# Mutations in a minibinder against SecA

The target is preprotein translocase subunit SecA from Bacillales, possibly a single domain of it.

Target sequence: MFAVHFFDKNTLFISKLLNEVPALGSEIKLKGRKGRITEVSELEENKFRVQVEFEAIKKQPLVSAIDKKKRK

Starting binder sequence: SWADIVIDVYELARMEVHLVLGDGGASRRKKRRLAILLNKATRVVRRLKRARGRRLKRRLIMEAANLINRINRILDQ

In silico complex, binder last:
């Protein structure tokens, strides 16, 4: 059993207790958002930090898309 | 320790559930399922914090982990 902390850049997105650590390059769905694992780091015994690059439809214009509630 | 790890992950899941419970856009069914599971997880974690002996702690750790995983599965929807 592993504690896995999933990060969106430098922001903790969600933490899980898993029997397997997600593989680098695999696809995953977290809180309804698809993403790809770009980095897996062991922090301590049985504790992992996992970077996720979440799927975006297009480049995000800061003025139009970011104020939507579903991103926060 | 595994107890500390599970308690830390529980606290993070609790925060995520409270965000969903306060979100006017989330479905009532999702909120109800999360609230029920969180209440169960909270009781298990309370028992874990008071538990003595390795066998009881191990059982409570696994029970809490199962409940946290069920919460996370709903959060992923």
């Amino acid at each position: 059993m592993f504690a896995v902390h999933f990060f969106d850049k430098n922001t903790l997105f969600i933490s899980k207790l898993l029997n397997e650590v997600p593989a680098l390059g695999s696809e995953i769905k977290l809180k309804g958002r698809k993403g790809r694992i770009t980095e897996v780091s062991e922090l301590e015994e049985n504790k992992f930090r996992v970077q996720v690059e979440f799927e975006a439809i297009k480049k995000q214009p800061l003025v139009s898309a970011i104020d939507k509630k579903k991103r926060k | 320790s595994w107890a500390d790890i599970v308690i830390d992950v529980y606290e993070l899941a609790r925060m995520e559930v409270h965000l969903v419970l306060g979100d006017g856009g989330a479905s009532r069914r999702k909120k109800r399922r999360l609230a029920i599971l969180l209440n169960k997880a909270t009781r298990v974690v309370r028992r874990l914090k008071r538990a003595r002996g390795r066998r009881l702690k191990r059982r409570l750790i696994m029970e809490a982990a199962n409940l946290i995983n069920r919460i996370n599965r709903i959060l992923d929807q």

All structures and binding outcomes here are computer predictions, not measurements.

## Mutant 1: L12V

L12V is predicted to be strongly advantageous relative to the starting design. In the binder's first helix, Leu12 rests against the target's own Leu12. Valine keeps that contact and also reaches target Ile14 and Ser15, which suggests that a shorter, branched side chain fits more closely against this strand. Contacts shift elsewhere too: binder Ile5 and Val6 gain packing, while Trp2 and Ala65 lose some. L12V is carried forward.

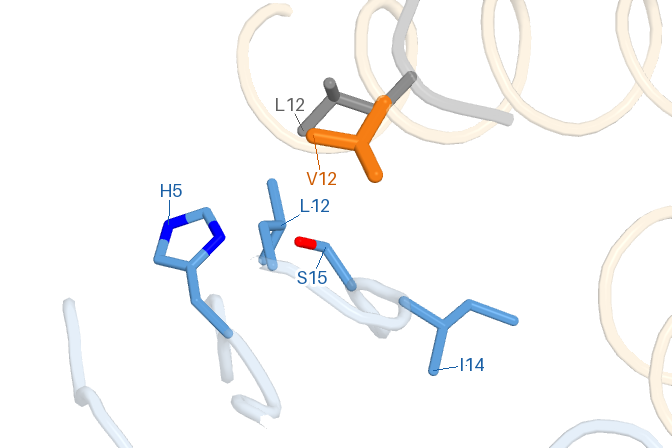
L12V near target His5, Leu12, Ile14 and Ser15, with the old side chain in gray, the new one in orange and target residues in blue. In every panel, a dashed line is a polar contact in that particular model; the text goes by what most predictions agree on, which may be fewer bonds.

## Mutant 2: D8T

With D8T, predicted affinity is lower than for the best design so far. Binder Asp8, in helix 1, forms a salt bridge with target Lys47, whereas the uncharged threonine only grazes target His5. Binder Ile5 also loses its packing against target Asn46 and Lys47. The charge pair probably helps seat this part of the helix, and Asp8 stays.

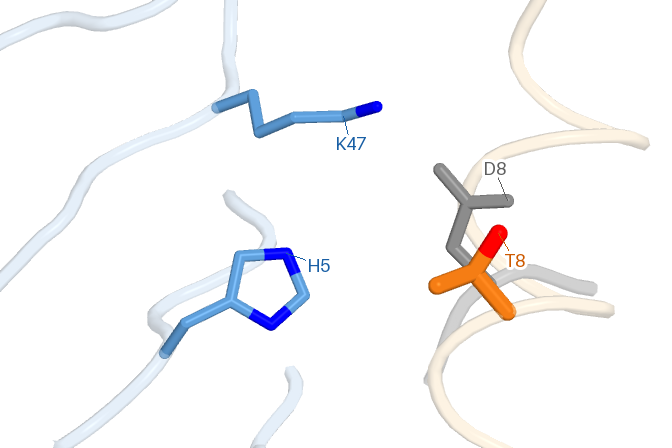
D8T beside target His5 and Lys47.

## Mutant 3: W2M/E16H

W2M/E16H comes out behind in the prediction. At the start of helix 1, methionine lies against target Met1 as tryptophan does. Farther along, binder Glu16 gives up a salt bridge with target Lys31 for a histidine that only brushes target Leu12, Phe13, Ile14 and Lys31. The lack of any firm polar contact there may explain the result, but this mutant cannot separate the two mutations. The pair is dropped.

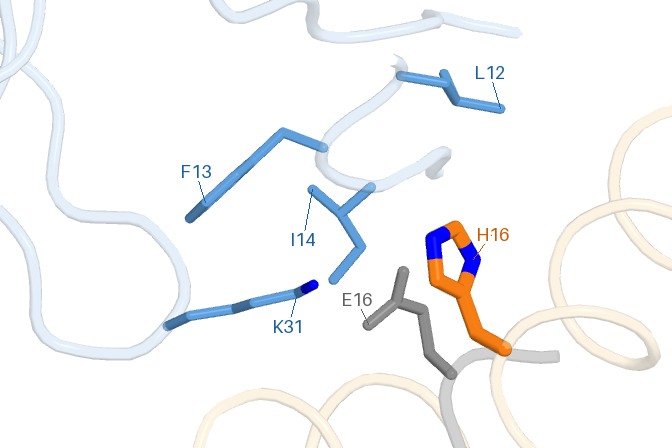
E16H with target Leu12, Phe13, Ile14 and Lys31.

## Mutant 4: V9L/D76P

V9L/D76P is predicted to be severely damaging and is not kept. No reliable bound arrangement emerges, so only the old contacts offer clues. Binder Val9, in helix 1, nestles among target Ala3, Ser15, Lys16 and Leu17. Binder Asp76, in helix 3, makes a salt bridge with target Lys16 and hydrogen bonds to the backbone of Lys31 and Gly32. Leucine may crowd the first site, while proline lacks both the charge and the backbone NH available at the second. Either or both could be responsible.

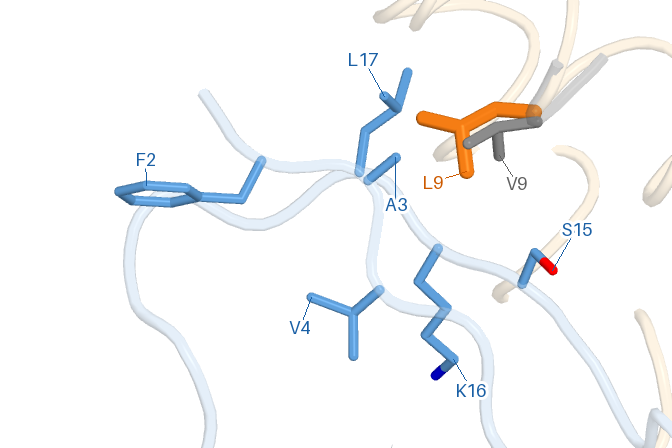
V9L laid onto the earlier design's pose, among target Phe2, Ala3, Val4, Ser15, Lys16 and Leu17.

## Mutant 5: W2M/I5V

The W2M/I5V mutant is expected to be a stronger binder. Binder Met2 preserves the contact with target Met1. One turn along helix 1, Val5 keeps isoleucine's contacts with target Ala3 and Lys47 and exchanges Asn46 for Phe2. Target Met1 also regains binder Ala65 while losing Val6. Smaller side chains may let this end of the binder settle better, although neither mutation can be credited alone. Both are carried forward.

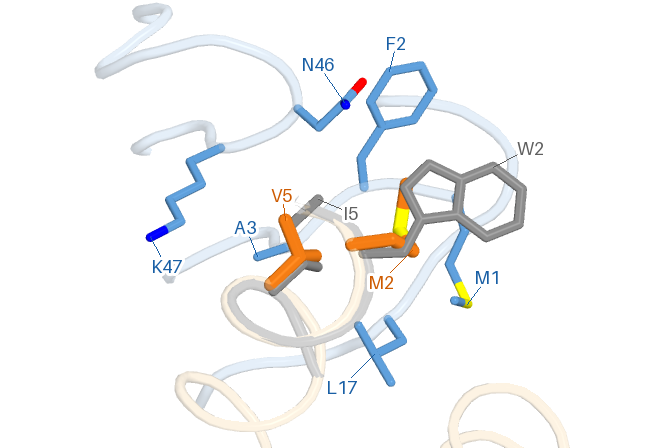
W2M/I5V with target Met1, Phe2, Ala3, Leu17, Asn46 and Lys47.

## Mutant 6: E16K

E16K is predicted to be deleterious. The new lysine makes a hydrogen bond to the backbone of target Leu12, but it replaces the salt bridge to target Lys31 with two positive charges close together. Repulsion plausibly outweighs the added bond, and the best design so far is unchanged.

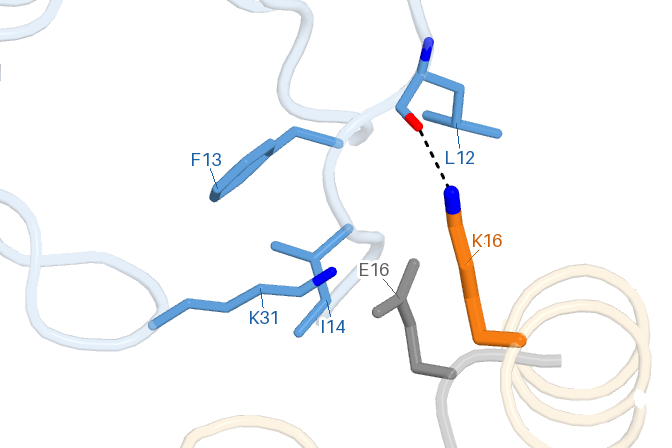
E16K near target Leu12, Phe13, Ile14 and Lys31.

## Mutant 7: N72D

N72D is predicted to be neutral. Binder Asn72, in helix 3, hydrogen bonds to the backbone of target Ser15, while aspartate instead forms a salt bridge with target Lys16. Target Ile14 meanwhile loses binder Leu75 and gains Glu16 as a packing partner. These exchanges appear to leave no net benefit, so Asn72 stays.

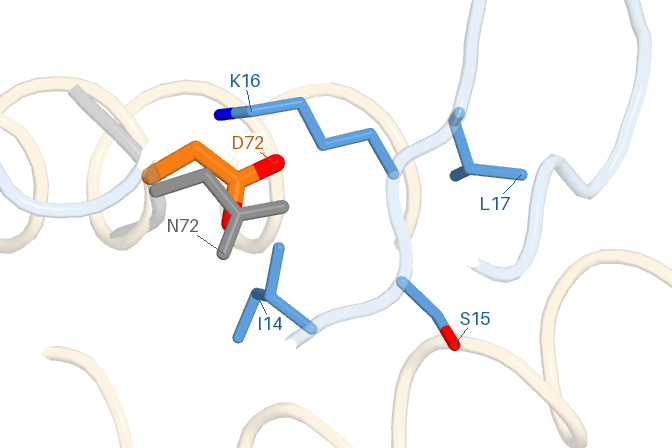
N72D alongside target Ile14, Ser15, Lys16 and Leu17.

## Mutant 8: E16N

Predicted affinity is higher with E16N. The salt bridge disappears, but binder Asn16 still engages target Lys31 through a hydrogen bond and adds another to the backbone of target Phe13. An amide can both donate and accept hydrogen bonds, and this short one seems well placed to link the strand and the neighboring loop. Geometry may matter more here than negative charge. E16N joins the best design so far.

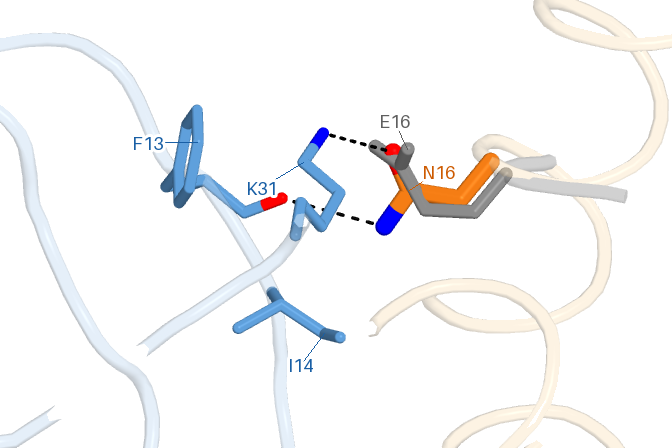
E16N with target Phe13, Ile14 and Lys31.

## Mutant 9: V6M/V12T

V6M/V12T comes out far behind in the prediction. Both helix 1 positions keep their partners: binder Met6 touches target Leu17, and Thr12 touches target Leu12, Ile14 and Ser15, even adding a hydrogen bond to Ser15. Binder Val5 loses its contact with target Lys47, but the contacts hardly explain so large a drop. Burying a hydroxyl or accommodating the longer methionine could be costly. Neither mutation is kept.

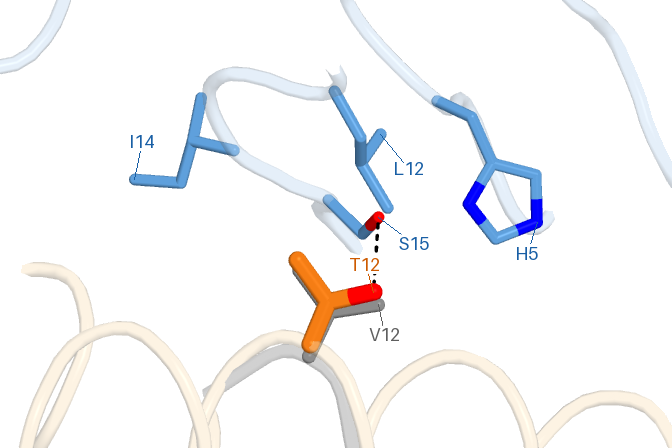
V12T beside target His5, Leu12, Ile14 and Ser15.

## Mutant 10: V9Q

The V9Q mutant is expected to be a much weaker binder. Valine's packing against target Ala3, Ser15, Lys16 and Leu17 gives way to a complex that cannot be modelled with confidence. Glutamine is longer and polar, and probably fits poorly in a site suited to a compact hydrophobic group. This single mutation shows that position 9 is sensitive on its own, and Val9 remains.

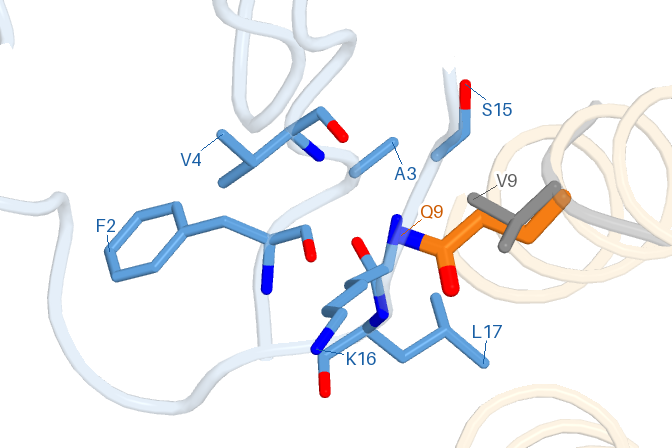
V9Q superimposed on the earlier design's pose, with target Phe2, Ala3, Val4, Ser15, Lys16 and Leu17.

## Mutant 11: D76Q

D76Q lowers predicted affinity. Near the end of helix 3, glutamine preserves the hydrogen bond to the backbone of target Lys31, but loses the salt bridge with Lys16 and the backbone bond with Gly32. Binder Leu75 also comes away from target Ile14. The short, charged aspartate appears to secure this end of the helix better, so it is retained.

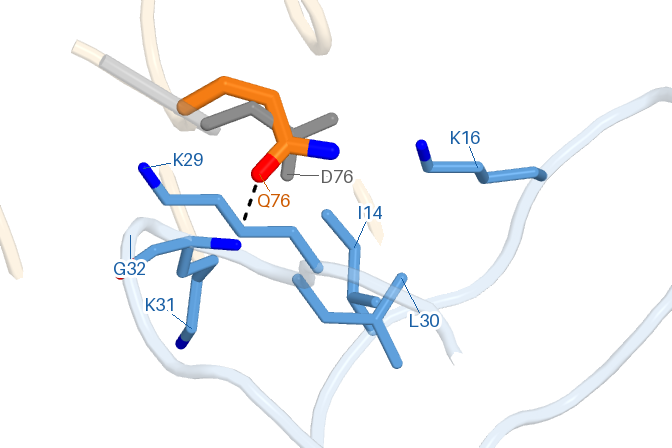
D76Q among target Ile14, Lys16, Lys29, Leu30, Lys31 and Gly32.

## Mutant 12: N69F

N69F is predicted to be tolerated, with little change either way. Binder Asn69, in helix 3, only skims target Leu17, and phenylalanine finds no consistent partner, although binder Val5 picks up target Phe2 elsewhere. Extra hydrophobic surface presumably offers little when it has nothing to rest against. The mutation is not adopted.

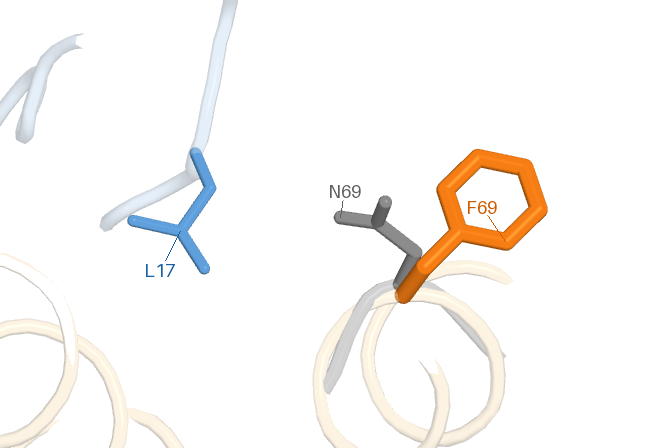
N69F near target Leu17.

## Mutant 13: D4E/V9Y

Predicted affinity is far lower for D4E/V9Y, which is set aside. Binder Asp4, in helix 1, has only a marginal contact with target Lys47, whereas Val9 sits against target Ala3 and the Ser15 to Leu17 stretch. The mutant's placement is too uncertain to assign new contacts. Given the result for V9Q, the bulky tyrosine is the likelier cause, though D4E may contribute.

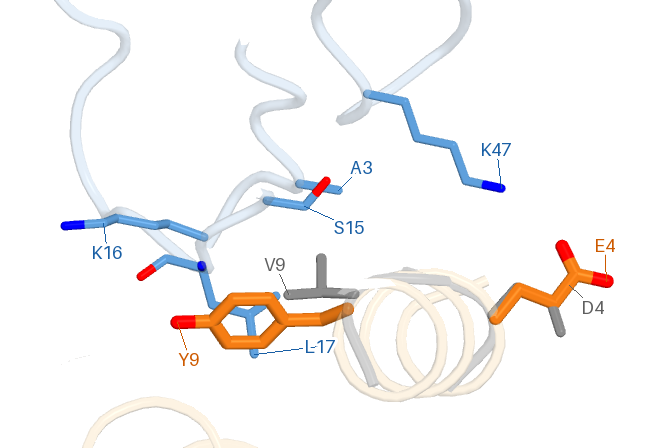
D4E/V9Y laid onto the earlier design's pose, with target Ala3, Ser15, Lys16, Leu17 and Lys47.

## Mutant 14: M2V

M2V comes out about level with the best design so far in the prediction. Binder Met2 leans on target Met1, which the shorter valine scarcely reaches, while binder Val5 gains a contact with target Phe2. Close packing at position 2 therefore seems dispensable or easily offset. Met2 stays.

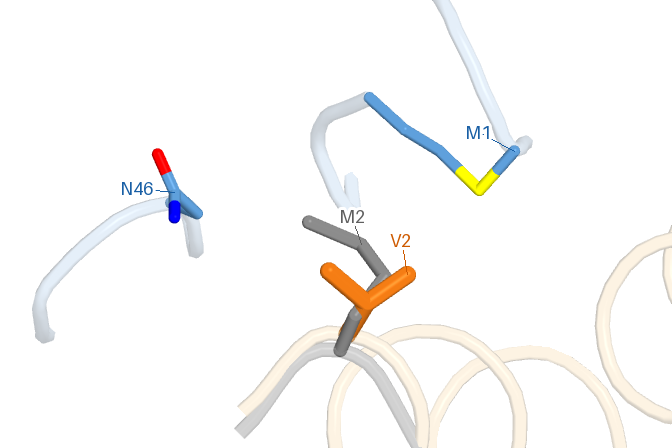
M2V beside target Met1 and Asn46.

## Mutant 15: N72W

N72W is predicted to be highly deleterious. Binder Asn72 touches target Ile14 and bonds to the backbone of Ser15, whereas tryptophan lies against target Ile14 and Lys16 without that bond. Binder Asn16 also loses its bond to target Phe13, and binder Leu75 its contact with Ile14. Since N72D gives up the Ser15 bond at no evident cost, the likelier problem is a large ring disturbing the surrounding interface. The mutation is discarded.

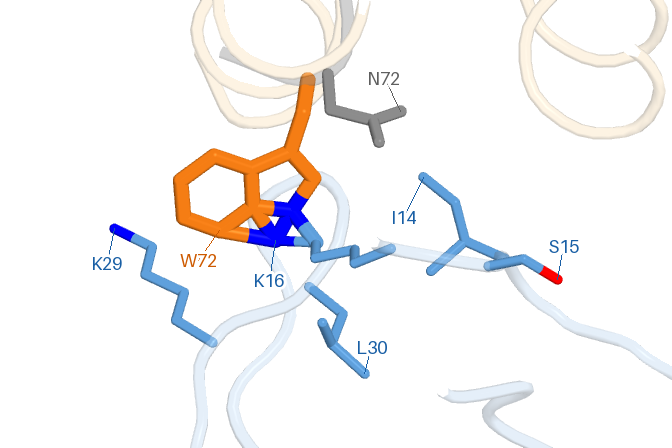
N72W with target Ile14, Ser15, Lys16, Lys29 and Leu30.

## Mutant 16: N72T

N72T leaves predicted affinity about the same. Threonine gives up asparagine's contact with target Ile14 and its bond to Ser15, and only lightly touches Ser15 and Lys16. This supports the inference that modest size matters more at binder position 72 than any particular bond. Asn72 is retained.

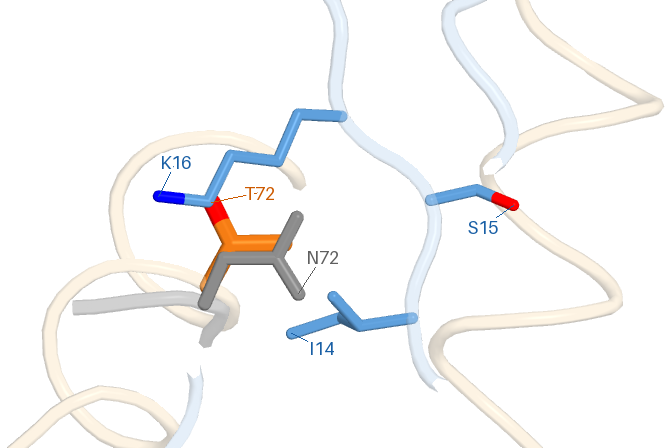
N72T near target Ile14, Ser15 and Lys16.

## The final design: W2M/I5V/L12V/E16N

The best design overall is mutant 8, which carries W2M/I5V/L12V/E16N. Its interface is modelled with confidence, and it is expected to be a much stronger binder than the starting design.

Final binder sequence: SMADVVIDVYEVARMNVHLVLGDGGASRRKKRRLAILLNKATRVVRRLKRARGRRLKRRLIMEAANLINRINRILDQ

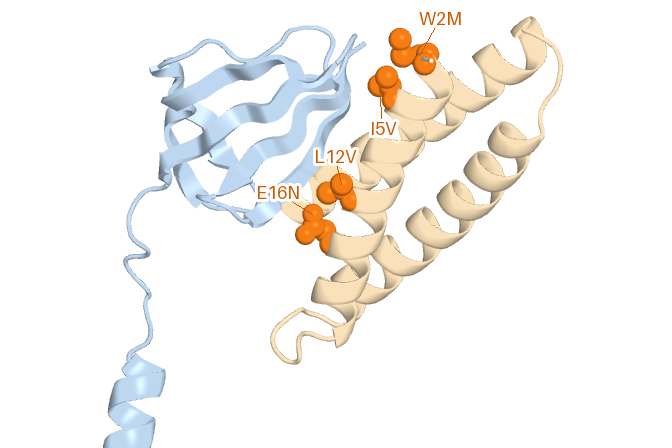
The whole final complex, with the target in pale blue, the binder in pale orange and the side chains that differ from the start as orange spheres.

## What this target wants from a binder

The predictions favor compact hydrophobic side chains where helix 1 meets the target's strands. Binder Val9 fits among target Ala3, Ser15, Lys16 and Leu17, and binder Val12 suits target Leu12, Ile14 and Ser15 far better than leucine does. Binder Val5 and Val6 extend this surface, though their individual effects are not isolated. From helix 3, Ala65, Ile68 and Leu75 cover target Met1, Leu17 and Ile14, respectively.

Around this core, the favored polar groups are short and matched to the target's lysines. Binder Asp8 pairs with target Lys47, binder Asp76 holds target Lys16 and the backbone of Lys31 and Gly32, and binder Asn16 links target Lys31 with the backbone of Phe13. There is more freedom at binder positions 2 and 69, and position 72 accepts asparagine, aspartate or threonine.

The predictions disfavor longer or polar replacements for binder Val9, a bulky ring at 72, a positive charge at 16 and loss of the negative charge at 8 or 76. They also disfavor V6M/V12T and V9L/D76P as pairs, without settling each mutation's share.